Nanobody mutations at the interface with ParE

The target was the plasmid stabilization system protein ParE from Flavobacteriaceae.

Target sequence: MGKKIIWSPSSLRQLEIIHQDILQLSKSLKIADGFIDDIIKSTDILISQPDIYTLDDNKIKNDGSYRSYEIRTYQISYRILTHTIRIIRVRYSGKEPRQH

Starting nanobody (VHH) binder, numbered sequentially rather than by an antibody scheme: QVQLVESGGGLVQPGGSLRLSCAASGFTFSKYSMNWVRQPPGKGLEWVSGIYPDPNTLTYADSVEGRFTIIRDNDKKMVYLQMTSLKTEDTAVYYCAKDKHPGIMRGFSLDALDSEGQGTQVTVSS

A model of the two together, with the target as the first chain:
């Protein structure tokens, strides 16, 4: 049994905001749903290669377990634990990084 | 017709364990995220946990993370909630629920849920 990917409540609320924004802009539930599905599926590689992406430089007191990557102009921040990958934050990455 | 049938509730002491089951039919189960929600006595619905069509992608409310485990079996069309370290605050009717649309996981917003079963009572009391 490989690692599990666990989305934090905070990261799910951020997906909801992204979904609502895309739905408003596109007027298409299918486009908005597809965008969210792409973000969720982008985490699949982390099960087999949890350290494929760089350390999250914006994380205060990073013990080496916090990493991030970008997909579709959104930054995904995650933490590697013994049996899980925890998705911490999903945010638009078009401007300056913010600490978390 | 979508049917969700919950079972496995009961009376248990604090610190105890229970495993809830949900049998699903009437839709393409493997395409939908599934959720557990609960209704404590005298309160509204509270989302507990969700699982993406891929069984490895999960989410939990802060109040249950580390104590509850959500599991799905797409072949048997079953969802489970393994509960451990139960507290009196966990007393509620527990419902299995499906997200409205395939391929998404939005059940933490109760408005995104489509169908619920009849529920199974969990009572945690000394």
């Amino acid at each position: 049994m490989g690692k599990k990917i666990i989305w934090s409540p905070s990261s799910l609320r951020q997906l909801e905001i992204i979904h609502q924004d895309i739905l408003q802009l596109s007027k298409s539930l299918k486009i908005a749903d597809g965008f969210i599905d792409d973000i969720i599926k982008s985490t699949d590689i982390l099960i087999s290669q949890p350290d494929i992406y760089t350390l999250d430089d914006n994380k205060i007191k990073n013990d080496g377990s916090y990493r991030s990557y970008e997909i579709r102009t959104y930054q995904i921040s995650y933490r590697i634990l013994t049996h899980t990958i925890r998705i911490i934050r999903v945010r638009y990455s078009g401007k300056e990084p913010r600490q978390h | 017709q979508v049917q969700l049938v919950e079972s496995g509730g009961g009376l248990v002491q604090p610190g105890g364990s229970l495993r809830l089951s949900c049998a699903a039919s009437g839709f393409t189960f493997s395409k939908y995220s599934m959720n557990w929600v609960r209704q404590p006595p005298g309160k509204g619905l509270e989302w507990v946990s969700g699982i993406y069509p891929d069984p490895n992608t999960l989410t939990y409310a802060d109040s249950v993370e580390g104590r509850f485990t959500i599991i799905r079996d797409n072949d048997k069309k079953m969802v489970y909630l393994q509960m451990t370290s139960l507290k009196t605050e966990d007393t509620a009717v527990y419902y299995c629920a499906k997200d409205k649309h395939p391929g998404i996981m939005r059940g933490f917003s109760l408005d995104a849920l489509d169908s619920e079963g009849q529920g199974t009572q969990v009572t945690v009391s000394s």

All structures were predicted, and every binding outcome was computed from their interfaces rather than measured.

Step 1. Mutating binder His101 to Arg greatly increased predicted affinity. Histidine had rested against target Leu29. Arginine kept that contact and also reached target Asp33, packing against it and forming a salt bridge. A long, positively charged side chain probably suited this pairing of a hydrophobic residue with an acidic one. The variant became the template, the best design so far and the basis for further mutations.

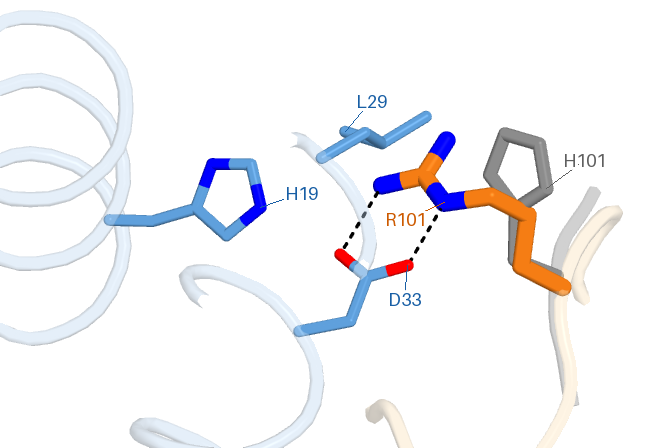
Binder His101 to Arg beside target His19, Leu29 and Asp33, with the old side chain in gray, the new one in orange and target residues in blue. Dashes in these pictures mark polar contacts in a single prediction; the text goes by what most predictions agree on, which may be fewer bonds.

Step 2. Pro53 to Thr, Arg101 to His, Ile104 to Phe and Phe108 to Leu together scored below the template and were dropped. The salt bridges from binder Arg101 to target Asp33 and from binder Arg106 to target Glu16 disappeared. These losses may have outweighed the new packing of Phe104 on target His19 and Ile36, and of Leu108 on target Pro9. Neither residue at position 53 made a lasting contact.

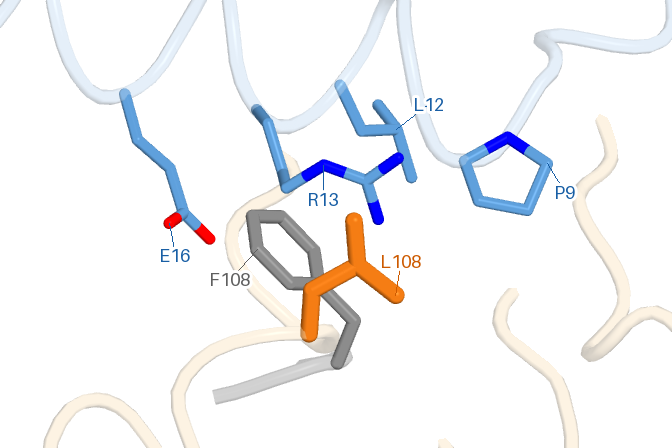
Binder Phe108 to Leu, with target Pro9, Leu12, Arg13 and Glu16.

Step 3. The combination of Asp54 to Asn, Asn56 to Trp and Ile104 to Phe was predicted to stabilize the complex and became the template. Asp54 had placed a negative charge near target Asp44, whereas neutral Asn54 hydrogen-bonded to it. Trp56 gave up contact with target Lys4 but added packing on Ile5 and Asp44 and a hydrogen bond to Asp44. Phe104 traded target Asp33 for the helical residues Leu15, Glu16, His19 and Ile36, and its backbone bonded to Asp37. Both relief of repulsion and broader packing could have helped.

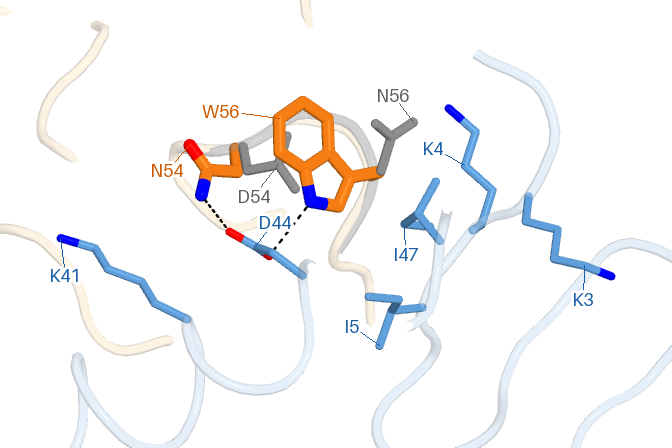
Binder Asn56 to Trp and Asp54 to Asn, near target Lys4, Ile5, Asp44 and Ile47.

Step 4. Pro55 to Gly left predicted affinity about the same, and the template was retained. Proline had only grazed target Lys4, while glycine formed a backbone hydrogen bond to it. Any benefit from that bond may have been offset by greater loop flexibility.

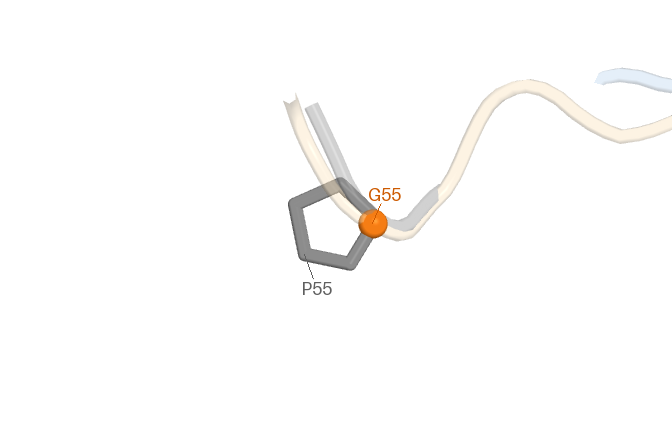
Binder Pro55 to Gly, with no target residue near enough to be drawn.

Step 5. With Tyr52 to Phe, Leu58 to Asp, Thr59 to Ile and Phe108 to Trp, the design scored far below the template. It could not be placed reliably on the target, so its contacts were unknown. The mutations removed the hydroxyls with which Tyr52 had bonded to target Asp37 and Thr59 to the backbone of target Trp7. They also put a charge at position 58 and a larger ring at 108, and no single cause could be separated out.

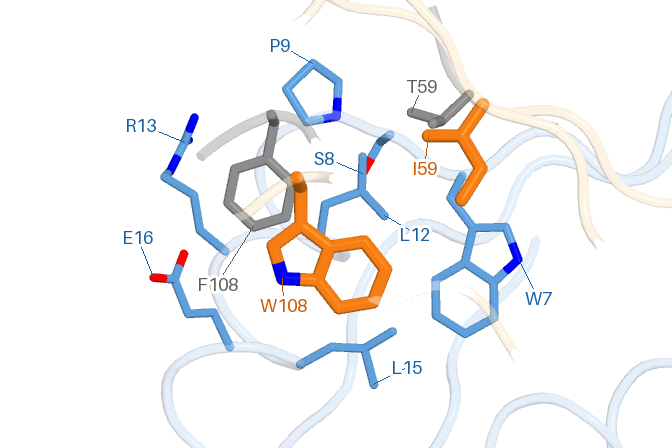
Binder Phe108 to Trp and Thr59 to Ile, with target Trp7, Pro9, Leu12 and Arg13.

Step 6. Predicted affinity decreased sharply with Thr57 to Ile, Thr59 to Ser and Arg106 to Lys, which were discarded. Again, no trustworthy binding arrangement emerged. In the template, Thr57 had made only glancing contacts, Thr59 had lain against target Trp7 and Leu12, and Arg106 had formed a salt bridge with target Asp33. Keeping a hydroxyl at 59 and a positive charge at 106 was not enough in this combination.

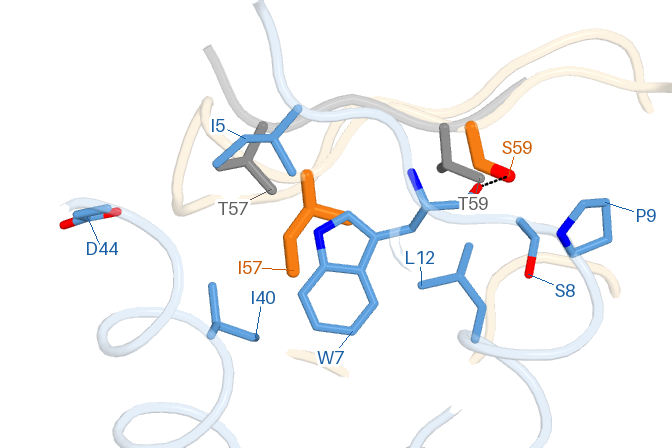
Binder Thr59 to Ser and Thr57 to Ile, near target Ile5, Trp7, Leu12 and Ile40.

Step 7. Thr59 to Leu alone was predicted to destabilize the complex strongly and was not kept. Leucine still touched target Leu12 but lost both the packing on Trp7 and the hydrogen bond to its backbone. Elsewhere, binder Phe104 lost target Leu15 and Glu16. The larger side chain, lacking a hydroxyl, probably fitted poorly beside this target strand.

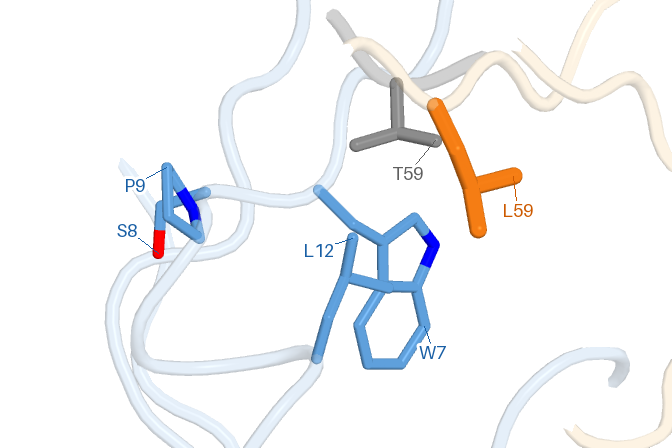
Binder Thr59 to Leu beside target Trp7, Ser8, Pro9 and Leu12.

Step 8. Changing Phe104 to Pro put the design far below the template. Broad packing across target Leu15, Glu16, His19 and Ile36 gave way to contact with Asp37 alone. Proline has no backbone amide hydrogen to donate, and the backbone bond to Asp37 vanished, as did the bond from binder Tyr52 to that residue. Its short, rigid ring likely could not cover this helical surface.

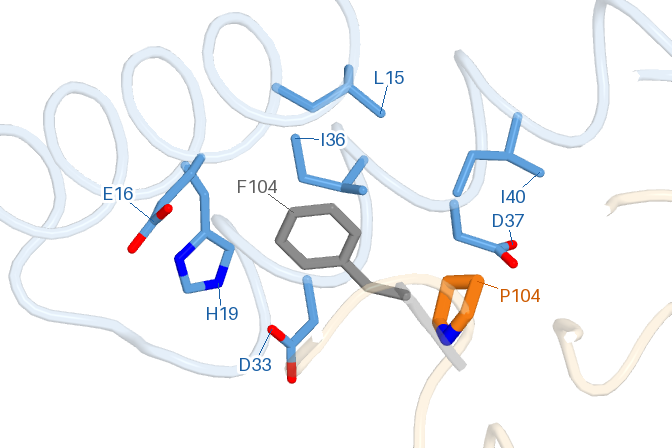
Binder Phe104 to Pro among target Leu15, Glu16, His19, Ile36 and Asp37.

Step 9. Pro55 to Leu decreased predicted affinity, so the template stood. Leucine made a backbone hydrogen bond to target Lys4, just as glycine had, while binder Phe104 lost contact with target Glu16. The local contacts did not explain the decrease.

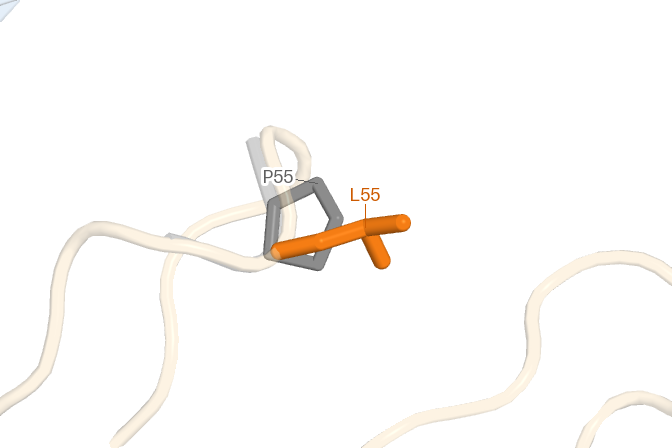
Binder Pro55 to Leu, with no target residue close enough to appear.

Step 10. A large destabilization was predicted for Leu58 to Ile, Met105 to Val and Phe108 to Met, and none was carried forward. Ile58 preserved the backbone pairing with target Ile5 and Trp7, and Met108 kept target Leu12 while exchanging Arg13 for Pro9. The shorter Val105 no longer reached target Trp7 and Leu12. That gap was a plausible contributor, though the hydrogen bonds from binder Tyr52 and Asn54 also disappeared.

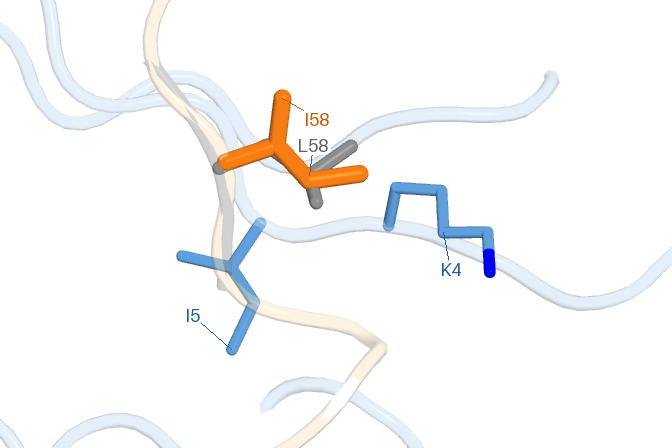
Binder Leu58 to Ile next to target Lys4 and Ile5.

Step 11. The variant carrying Leu58 to Trp, Thr59 to Gln, Arg101 to Tyr and Pro102 to Lys scored far below the template. Its position on the target was too uncertain for contacts to be assigned. Possible causes included added bulk along the segment paired with target Ile5 and Trp7, and removal of the charge that had faced target Asp33.

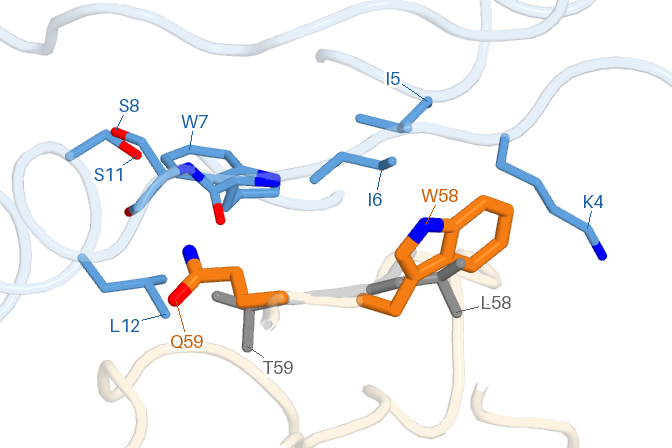
Binder Leu58 to Trp and Thr59 to Gln, overlaid on the template's pose, with target Lys4, Ile5, Ile6, Trp7 and Leu12.

Step 12. Pro55 to Gly, Leu58 to Val, Phe104 to Leu and Phe108 to Leu together increased predicted affinity and gave a new template. Gly55 bonded through its backbone to target Lys4. Val58 kept the strand pairing and packed on target Ile6 instead of Lys4. Leu104 covered a smaller patch, target Asp33 and Ile36, while Leu108 kept target Leu12 and swapped Arg13 for Pro9. Binder Trp47, Tyr52 and Arg101 gained packing on target Leu12, Lys41 and Asp33, respectively, although binder Arg106 lost its bridge to Asp33. The smaller side chains may collectively have let the surfaces settle closer.

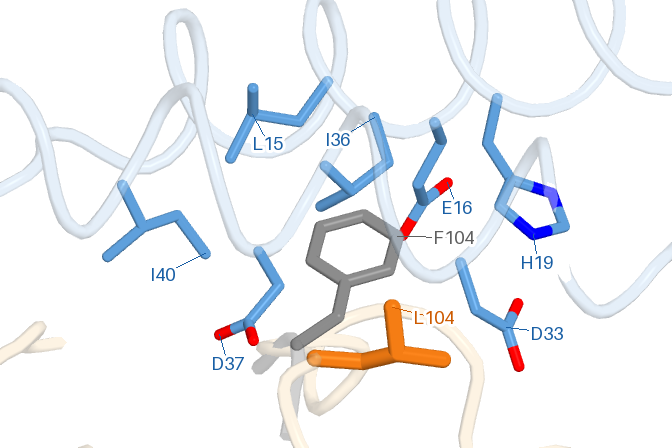
Binder Phe104 to Leu among target Leu15, His19, Asp33, Ile36 and Asp37.

Step 13. Asn54 to Phe was predicted to destabilize the complex greatly and was set aside. The hydrogen bond to target Asp44 was lost, and the ring only brushed that residue. Binder Tyr52, Trp56 and Arg101 each lost some packing too. A bulky nonpolar group was probably a poor partner for the carboxylate.

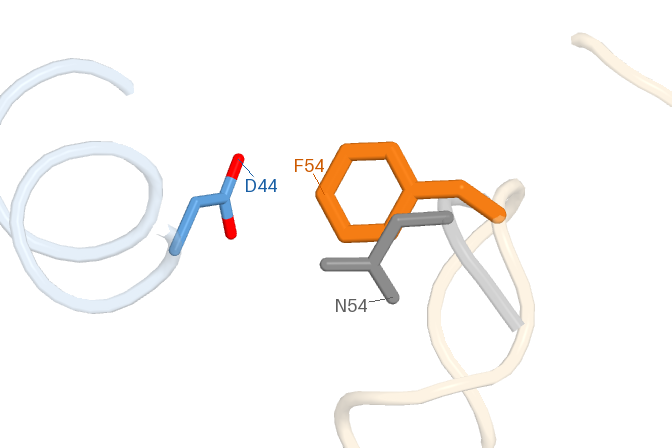
Binder Asn54 to Phe beside target Asp44.

Step 14. Combining Asn54 to Ser, Arg101 to Lys, Gly103 to Pro and Leu108 to Phe gave a design that scored far below the template. Ser54 did not keep the hydrogen bond to target Asp44, nor Lys101 the salt bridge to target Asp33. Pro103 gained packing on target Asp37, while Phe108 lost target Pro9. The missing polar contacts suggested that reach and geometry mattered as well as polarity or charge, though no mutation was isolated.

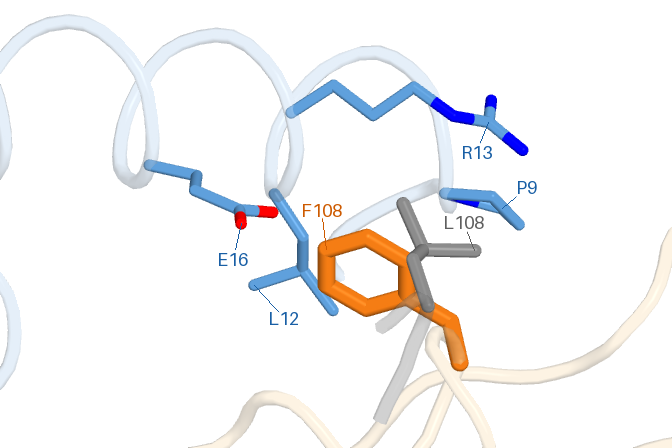
Binder Leu108 to Phe, with target Pro9, Leu12, Arg13 and Glu16.

Step 15. Asn54 to Lys caused a large decrease in predicted affinity and was not adopted. Lysine replaced the hydrogen bond to target Asp44 with a salt bridge, but binder Arg106 lost its bridge to target Glu16, and binder Trp47 lost target Leu12. Accommodating the longer side chain may have shifted the binder, costing more than the new charge pair returned.

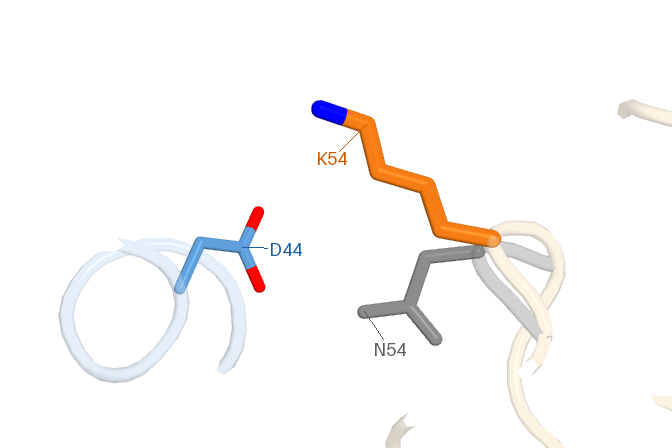
Binder Asn54 to Lys beside target Asp44.

Step 16. Gly55 to Asp, Thr59 to Tyr, Gly103 to His and Leu104 to His were jointly predicted to destabilize the complex severely, leaving the template unchanged. Positions 55 and 59 kept their contacts, and 103 remained marginal. His104 lost target Ile36, and the packing gained in step 12 by binder Trp47, Tyr52 and Arg101 disappeared. The added bulk may have undone that fit.

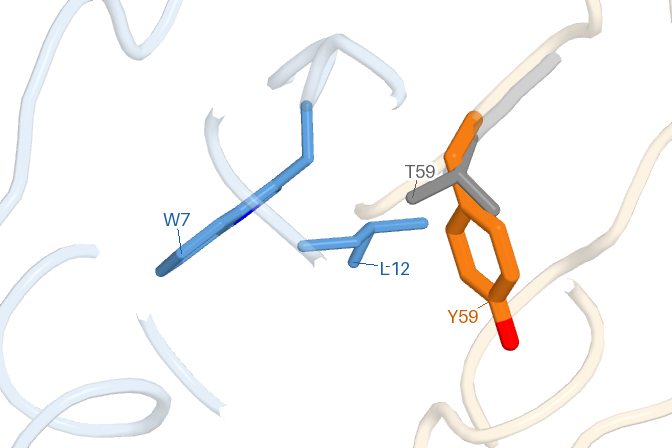
Binder Thr59 to Tyr next to target Trp7 and Leu12.

Step 17. Arg101 to Trp scored below the template and was dropped. Tryptophan made no persistent target contact, so both the packing and the salt bridge with target Asp33 were lost. As in step 1, this site appeared to prefer arginine's charge and reach to an aromatic ring.

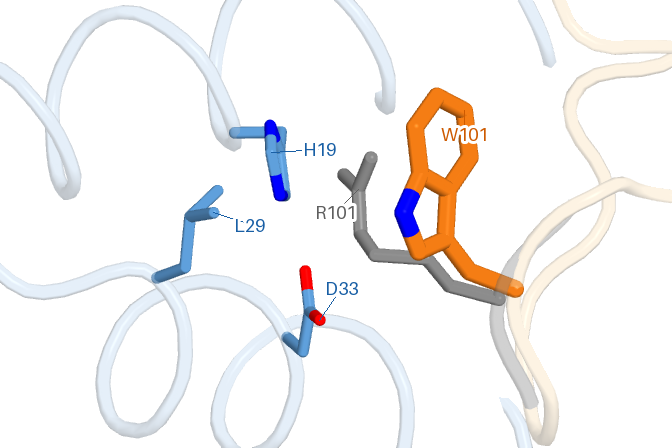
Binder Arg101 to Trp, with target His19, Leu29 and Asp33.

The best design was the template from step 12, which scored far above the starting nanobody and had a confidently predicted interface. It carried Asp54 to Asn, Pro55 to Gly, Asn56 to Trp, Leu58 to Val, His101 to Arg, Ile104 to Leu and Phe108 to Leu.

Final sequence: QVQLVESGGGLVQPGGSLRLSCAASGFTFSKYSMNWVRQPPGKGLEWVSGIYPNGWTVTYADSVEGRFTIIRDNDKKMVYLQMTSLKTEDTAVYYCAKDKRPGLMRGLSLDALDSEGQGTQVTVSS

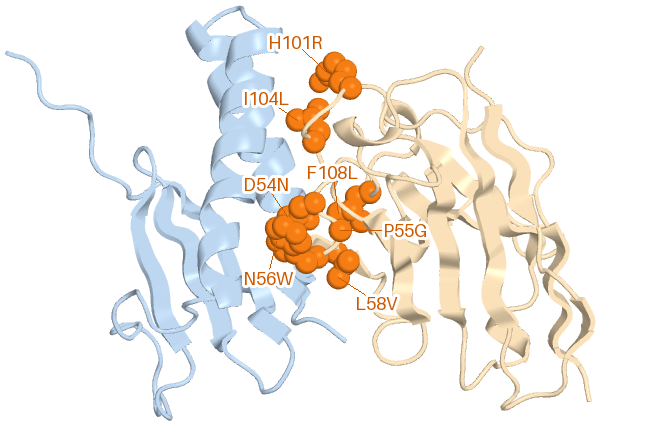
The whole final complex, with the target in pale blue, the binder in pale orange and side chains that differ from the start as orange spheres.

Along the target's strand, the predictions favored backbone pairing of binder positions 56 and 58 with target Ile5 and Trp7. The best design used tryptophan at 56, valine at 58 and a compact threonine at 59. Facing target Asp44, neutral, hydrogen-bonding Asn54 was preferred. Along the helices, the favored binder met acidic residues with polar partners: Arg101 for target Asp33, Arg106 for target Glu16 and Tyr52 for target Asp37. Hydrophobic binder residues Leu104, Met105 and Leu108 covered target Trp7, Pro9, Leu12, Ile36 and Ile40.

Single mutations most directly supported binder Asn54, Thr59 and Arg101. They argued against phenylalanine or lysine at 54, leucine at 55 or 59, histidine or tryptophan at 101, and proline at 104. The other preferences rested on combined mutations and modelled contacts. Overall, the predictions favored well-placed partners for the target's acidic residues, with hydrophobic side chains sized to fit without disturbing neighboring contacts.